User: The target is a UPF0033 domain-containing protein from Rhodospirillales: MTFVKTKLMIERMEPGKVLEVRLCGAEPLENVPRSIVEMGHRIVSCTAEVPNGAADASHVLVIEKSR

The starting nanobody, numbered sequentially along its chain: QVQLVETGGGLVQAGGSLRLSCAASGNTSSIILMGWYRQAPGKQRELVAAIFSDGFPAYADSVQGRFTISRDNAKNAVYLQMNSLTPEDTAVYFCNADVGDPGRYRVDDEYWGQGTQVTVSS

This is the structural model for those sequences.
Amino acid sequence: MTFVKTKLMIERMEPGKVLEVRLCGAEPLENVPRSIVEMGHRIVSCTAEVPNGAADASHVLVIEKSR
Amino acid sequence: QVQLVETGGGLVQAGGSLRLSCAASGNTSSIILMGWYRQAPGKQRELVAAIFSDGFPAYADSVQGRFTISRDNAKNAVYLQMNSLTPEDTAVYFCNADVGDPGRYRVDDEYWGQGTQVTVSS
Repeated sequence: MTFVKTKLMIERMEPGKVLEVRLCGAEPLENVPRSIVEMGHRIVSCTAEVPNGAADASHVLVIEKSR
Repeated sequence: QVQLVETGGGLVQAGGSLRLSCAASGNTSSIILMGWYRQAPGKQRELVAAIFSDGFPAYADSVQGRFTISRDNAKNAVYLQMNSLTPEDTAVYFCNADVGDPGRYRVDDEYWGQGTQVTVSS
């Protein structure tokens, strides 16, 4: 689910623009970054919002749309 | 912070039509994307249609040409017109909204409605 929405947003962006999305849960944290890279875009960062939180806690994923 | 209320589901014969409505309330100025997802028994929840705040729509391949998503900005509502329904369209339909800051390319949270059953009989 979260990947589908991220894809819809990226498809409308101009190349070089950066999208920031909040992910929560083990499944999105594993699948969304992998799928974005498979589309040919770059993962700039994926950072936990709370440094000592659970592995499936909220993360901020930063994506750059490739040229 | 955003509440979604769905209406319009029900039982319909194959070939028929239904119109689903989703009204949003609360902090609606932060909504970037609204849409409809569906889940049939034993299947994963899938996108049906979505519409950006500027009115740009997107559709799943399986509903392209049969379903139309639209929005009423004054009412903070989204509609799904479903035509030429088949039994394969039977599912619980969920309204969804993504919130964030579209001008800064940022998505913060999502919200779901409780779902409305659509049943298409042959």

Where do they meet?

Expert: The nanobody covers a target helix bearing K5, L8, M9 and R12, while its CDR3 pairs backbone to backbone with a target strand at E20 and R22. Structures and outcomes here are computed, not measured, with each effect drawn from comparing modelled interfaces. Every candidate is judged against the reference, the best design so far.

User: What does D54H do in CDR2?

Expert: It ranks far worse. D54 forms a salt bridge with the target's R12, and the candidate has no reliable pose. Histidine lacks the negative charge, a likely cause.

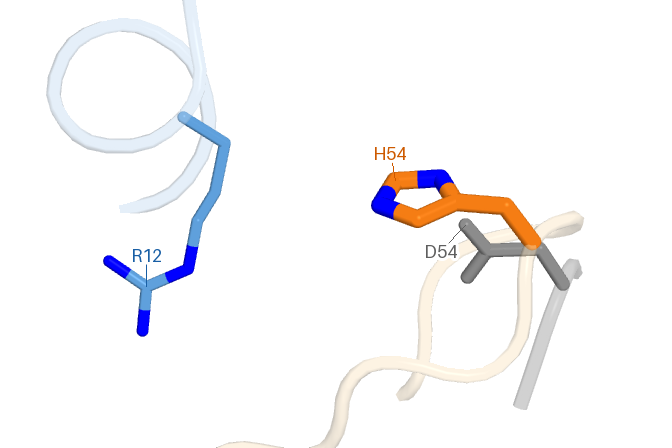
D54H near the target's R12, with the old side chain gray, the new one orange and target residues blue. Here and below, any dashes link polar atoms that lie close in one sampled model; the text counts only contacts that most of the models share.

User: And N96Y with Y105R, both in CDR3?

Expert: The pair is a large predicted loss. N96 hydrogen-bonds to the target's K5, while Y105 lies against M13, K17 and L19. The new pose is uncertain, and neither swap can be blamed alone.

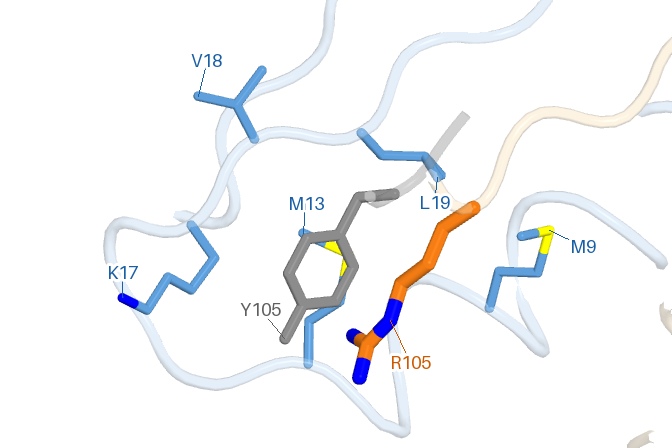
Y105R with the target's M9, M13, K17, V18 and L19.

User: How does E110L fare?

Expert: It underperforms in silico. This CDR3 glutamate pairs with the target's K5. No dependable pose emerges, but leucine cannot make that salt bridge.

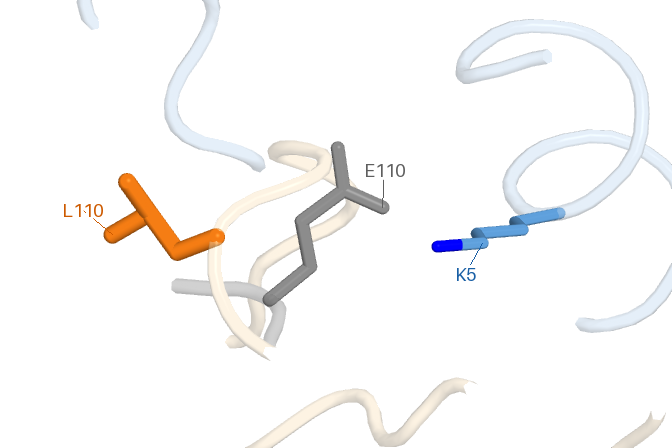
E110L, laid onto the earlier pose, near the target's K5.

User: What about F52E in CDR2?

Expert: The ranking is about unchanged. F52 touches the target's L8, M9 and R12, whereas glutamate reaches only L8. New contacts elsewhere may compensate, including a hydrogen bond from the binder's Y37 to the target's K5.

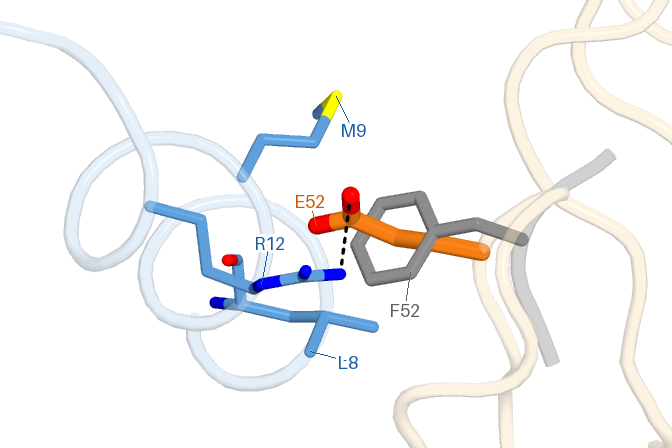
F52E with the target's L8, M9 and R12.

User: Suppose F56G and D108P come together.

Expert: That candidate is inferior by the score, and its placement is unclear. In CDR2, F56 rests on the target's R12; in CDR3, D108 forms a salt bridge with R22. Losing the ring, losing the charge or constraining the backbone with proline could each matter.

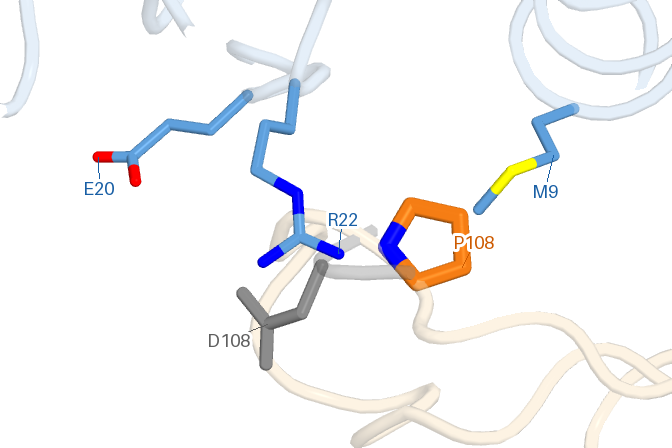
D108P with the target's M9, E20 and R22.

User: What happens with D54E?

Expert: It ranks worse, with no trustworthy pose. Glutamate keeps the charge but is longer, so the salt bridge to the target's R12 probably depends on reach too.

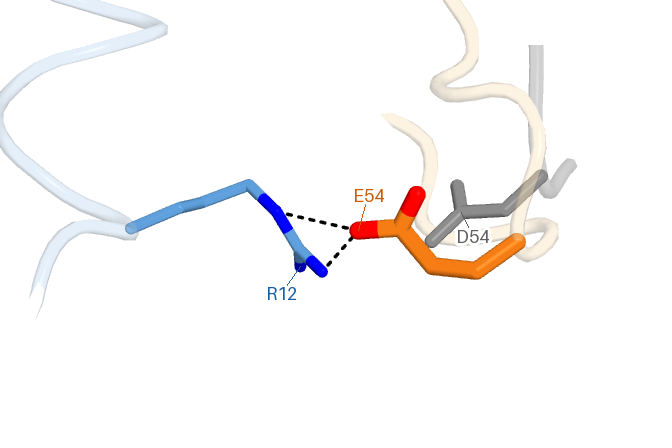
D54E beside the target's R12.

User: And R106G in CDR3?

Expert: There is no real predicted change. R106 leans on the target's E20, while glycine makes no lasting contact. The binder's R104 gains a salt bridge to E20, perhaps covering the loss.

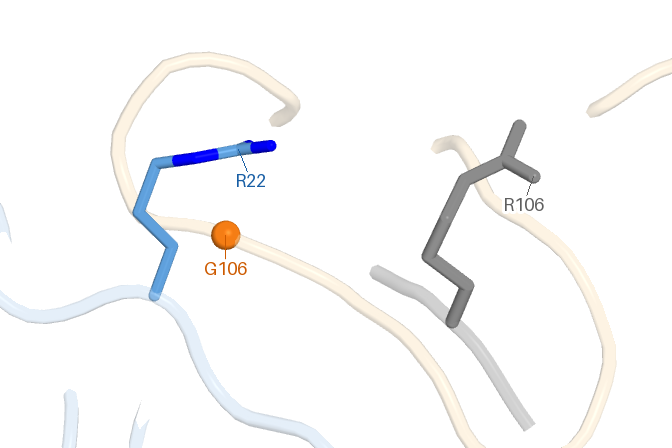
R106G near the target's R22, with the old binder laid onto the new pose.

User: How about A50W with D98G?

Expert: Together they are predicted to destabilize the complex. A50 in CDR2 only grazes the target's L8, while D98 in CDR3 touches M9 and forms a salt bridge with K5. The pose is unresolved, leaving crowding by tryptophan and the missing charge both plausible.

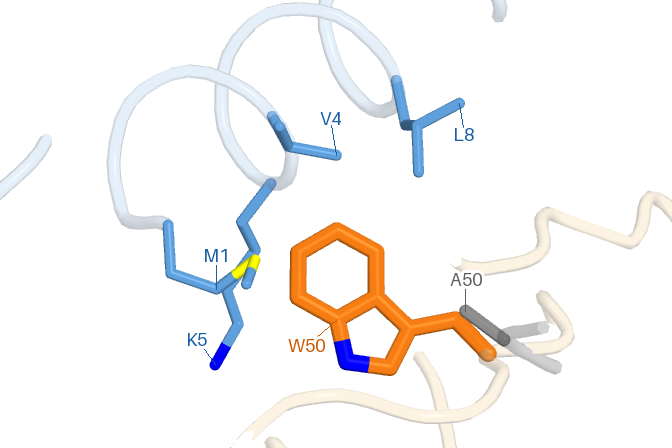
A50W with the target's M1, V4, K5 and L8.

User: What do L33T and D109E do together?

Expert: They underperform in silico. L33 in CDR1 sits against the target's M9, and D109 in CDR3 just brushes R22. Threonine offers less nonpolar surface, but the pose is uncertain and the swaps cannot be separated.

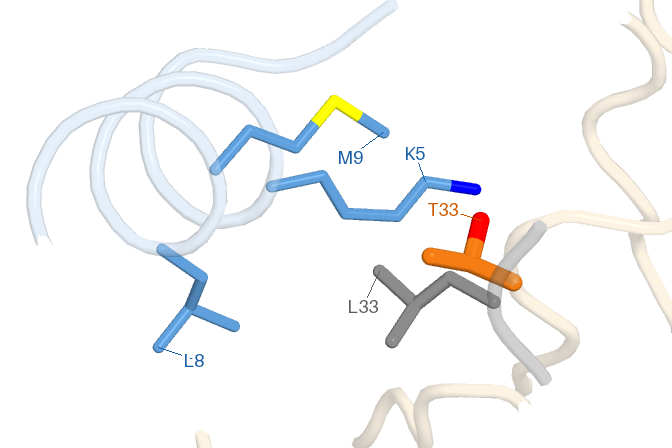
L33T with the target's K5, L8 and M9.

User: And F56Y?

Expert: It ranks about level. Either ring rests on the target's R12, and the added hydroxyl appears to contribute little.

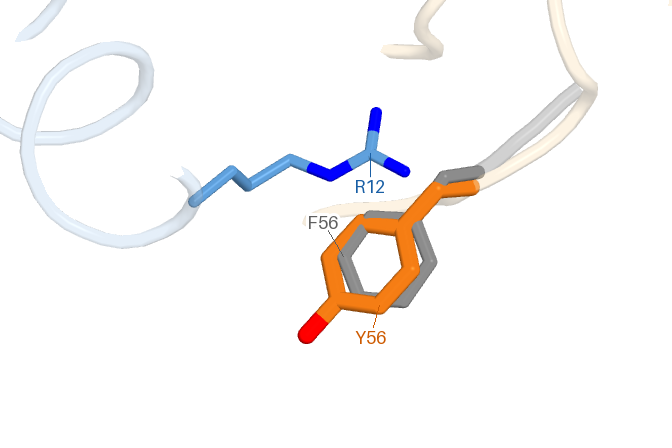
F56Y beside the target's R12.

User: What about L33F?

Expert: This is a predicted loss, without a convincing pose. Phenylalanine is nonpolar too, but its ring may fit poorly where leucine meets the target's M9.

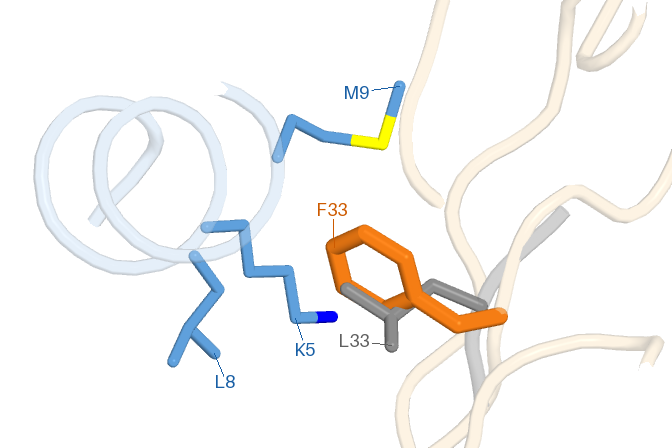
L33F with the target's K5, L8 and M9.

User: How does F52W with D108L compare?

Expert: It roughly ties with the reference. Tryptophan keeps the contacts with the target's L8, M9 and R12. L108 gives up the salt bridge to R22 but keeps the backbone hydrogen bond and lies along E20, V21 and R22. Opposing effects could be cancelling.

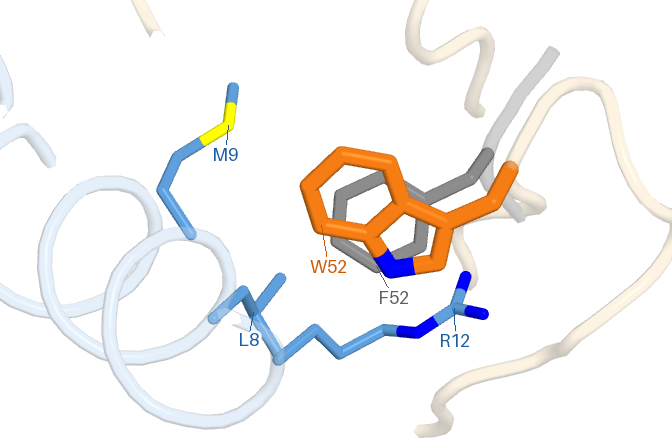
F52W with the target's L8, M9 and R12.

User: What does V107M do in CDR3?

Expert: It is far superior by the score and becomes the reference. Like valine, methionine touches the target's M9 and V21 and pairs with the backbone of E20 and R22, but it also reaches K5. Its longer, flexible side chain probably fills the space between helix and strand better. Meanwhile the binder's L33 shifts from M9 to K5, and its R106 gains a salt bridge with E20.

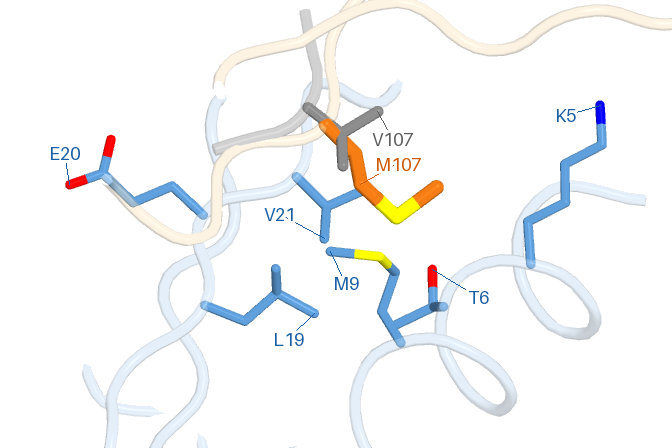
V107M with the target's K5, T6, M9, L19, E20 and V21.

User: And L33I on that reference?

Expert: The ranking hardly moves. Isoleucine, similar in size and chemistry, meets the target's K5 as leucine does. The binder's M107 gains contact with L19, while its E110 loses the salt bridge to K5.

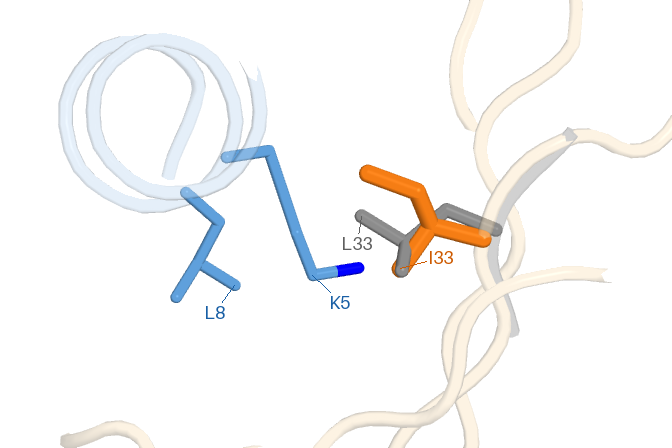
L33I with the target's K5 and L8.

User: What about D54Y?

Expert: It underperforms by a wide margin in silico. The salt bridge gives way to a glancing contact with the target's R12, again suggesting that this spot needs a short acid.

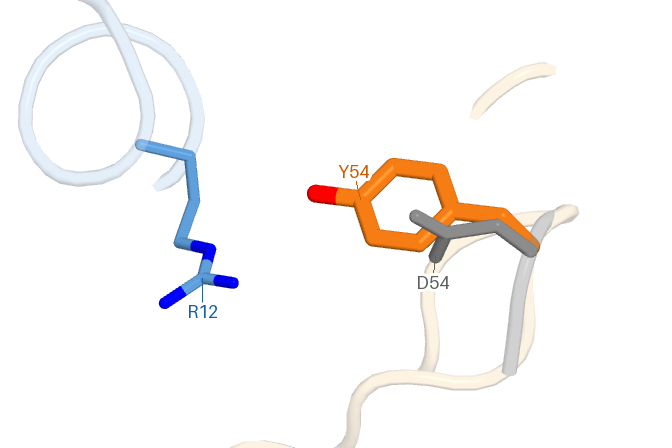
D54Y beside the target's R12.

User: How do Y105N and E110D fare together?

Expert: They bring a predicted gain, and both carry forward. N105 gives up tyrosine's contacts with the target's M13 and K17, keeps L19 and the backbone pairing with E20, and adds a hydrogen bond to the backbone of V18. D110 preserves the salt bridge with K5. The binder's M107 also trades M9 for T6. A small amide may suit the strand's exposed backbone, but neither swap is isolated.

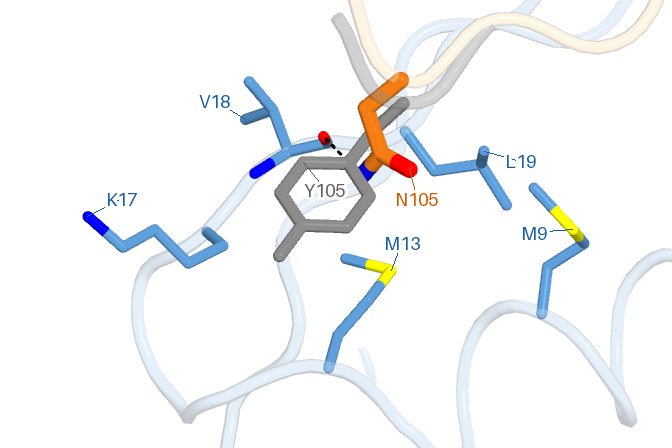
Y105N with the target's M9, M13, K17, V18 and L19.

User: And P102A in CDR3?

Expert: It ranks better and joins the reference. Neither residue touches the target steadily, and the binder's R104 and R106 lose salt bridges to the target's E20 and E49, respectively. The contacts don't explain the gain; removing proline might let the loop settle differently.

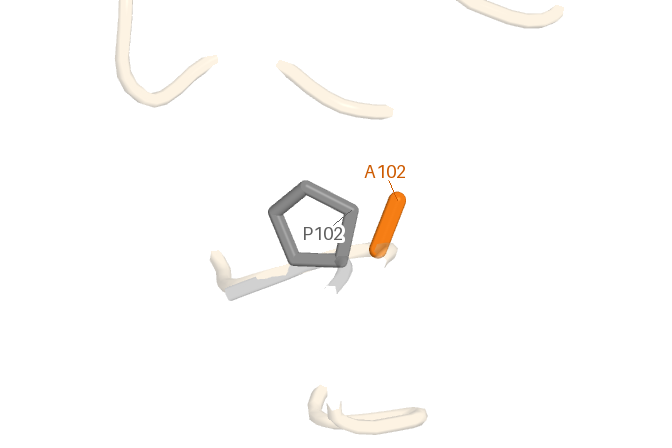
P102A, with no target residue close enough to draw.

User: What does N96Y do alone?

Expert: It is predicted to destabilize the complex greatly. Tyrosine presses against the target's K5 without asparagine's hydrogen bond, and the binder's Y37 loses contact with K5. The ring probably disrupts the snug arrangement around that lysine, which may also explain the earlier result with Y105R.

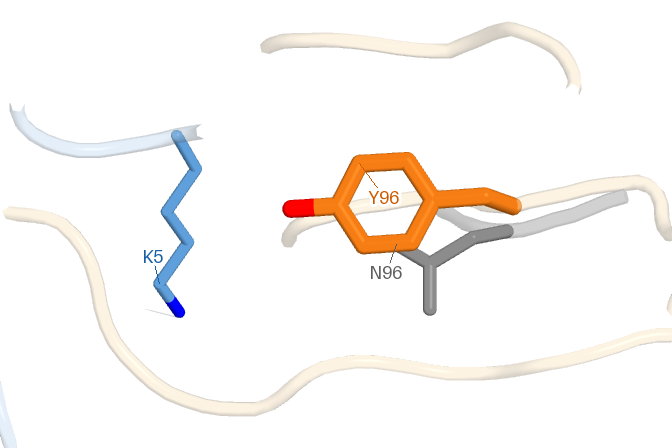
N96Y beside the target's K5.

User: And F52W alone?

Expert: It is inferior by the score. Both rings touch the target's L8, M9 and R12, so the contacts offer no explanation. The earlier tie included D108L and had a different reference, either of which could account for the difference.

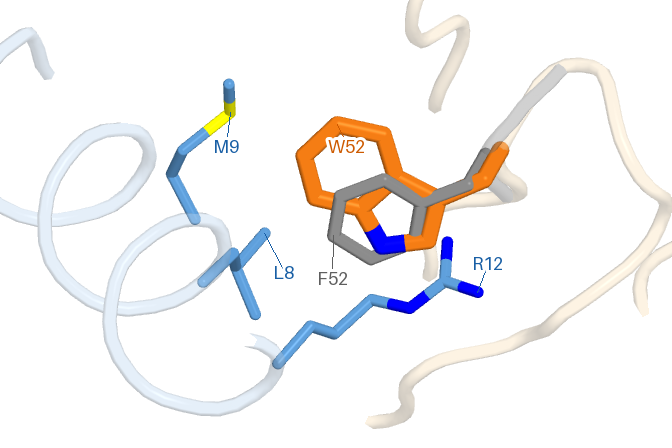
F52W against the target's L8, M9 and R12.

User: Which design ranks best overall?

Expert: The one carrying P102A, Y105N, V107M and E110D, which far outperforms the start in silico and has a confidently predicted interface: QVQLVETGGGLVQAGGSLRLSCAASGNTSSIILMGWYRQAPGKQRELVAAIFSDGFPAYADSVQGRFTISRDNAKNAVYLQMNSLTPEDTAVYFCNADVGDAGRNRMDDDYWGQGTQVTVSS

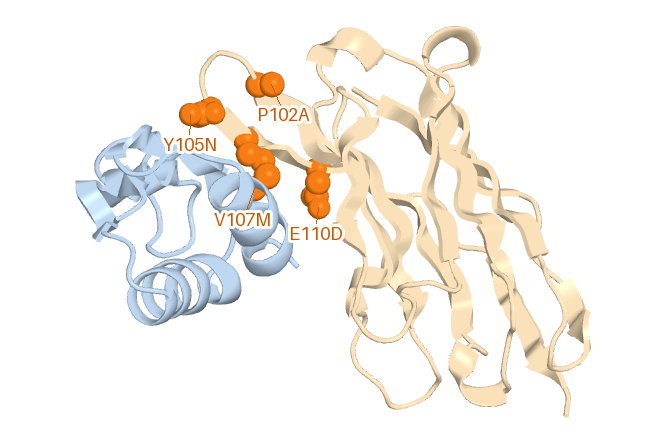
The final complex, with the target pale blue, the binder pale orange and side chains that differ from the start as orange spheres.

User: What does this target want from a binder?

Expert: The predictions favor surrounding the target's K5 with polar partners: a small amide at binder position 96 and acids at 98 and 110. For the target's R12, they favor aspartate specifically at 54, with phenylalanine or tyrosine at 56.

Along the target's strand, they favor CDR3 backbone pairing with E20 and R22, and methionine at binder position 107 reaching across to the helix, the largest predicted gain. Asparagine at 105 is favored together with aspartate at 110, as is alanine over proline at 102. Leucine or isoleucine suits 33, and phenylalanine suits 52, though glutamate there and glycine at 106 are tolerated in the starting design.

The swaps to avoid, by these predictions, are a longer acid or a ring at 54, bulky aromatics at 33 or 96, leucine at 110, and tryptophan alone at 52.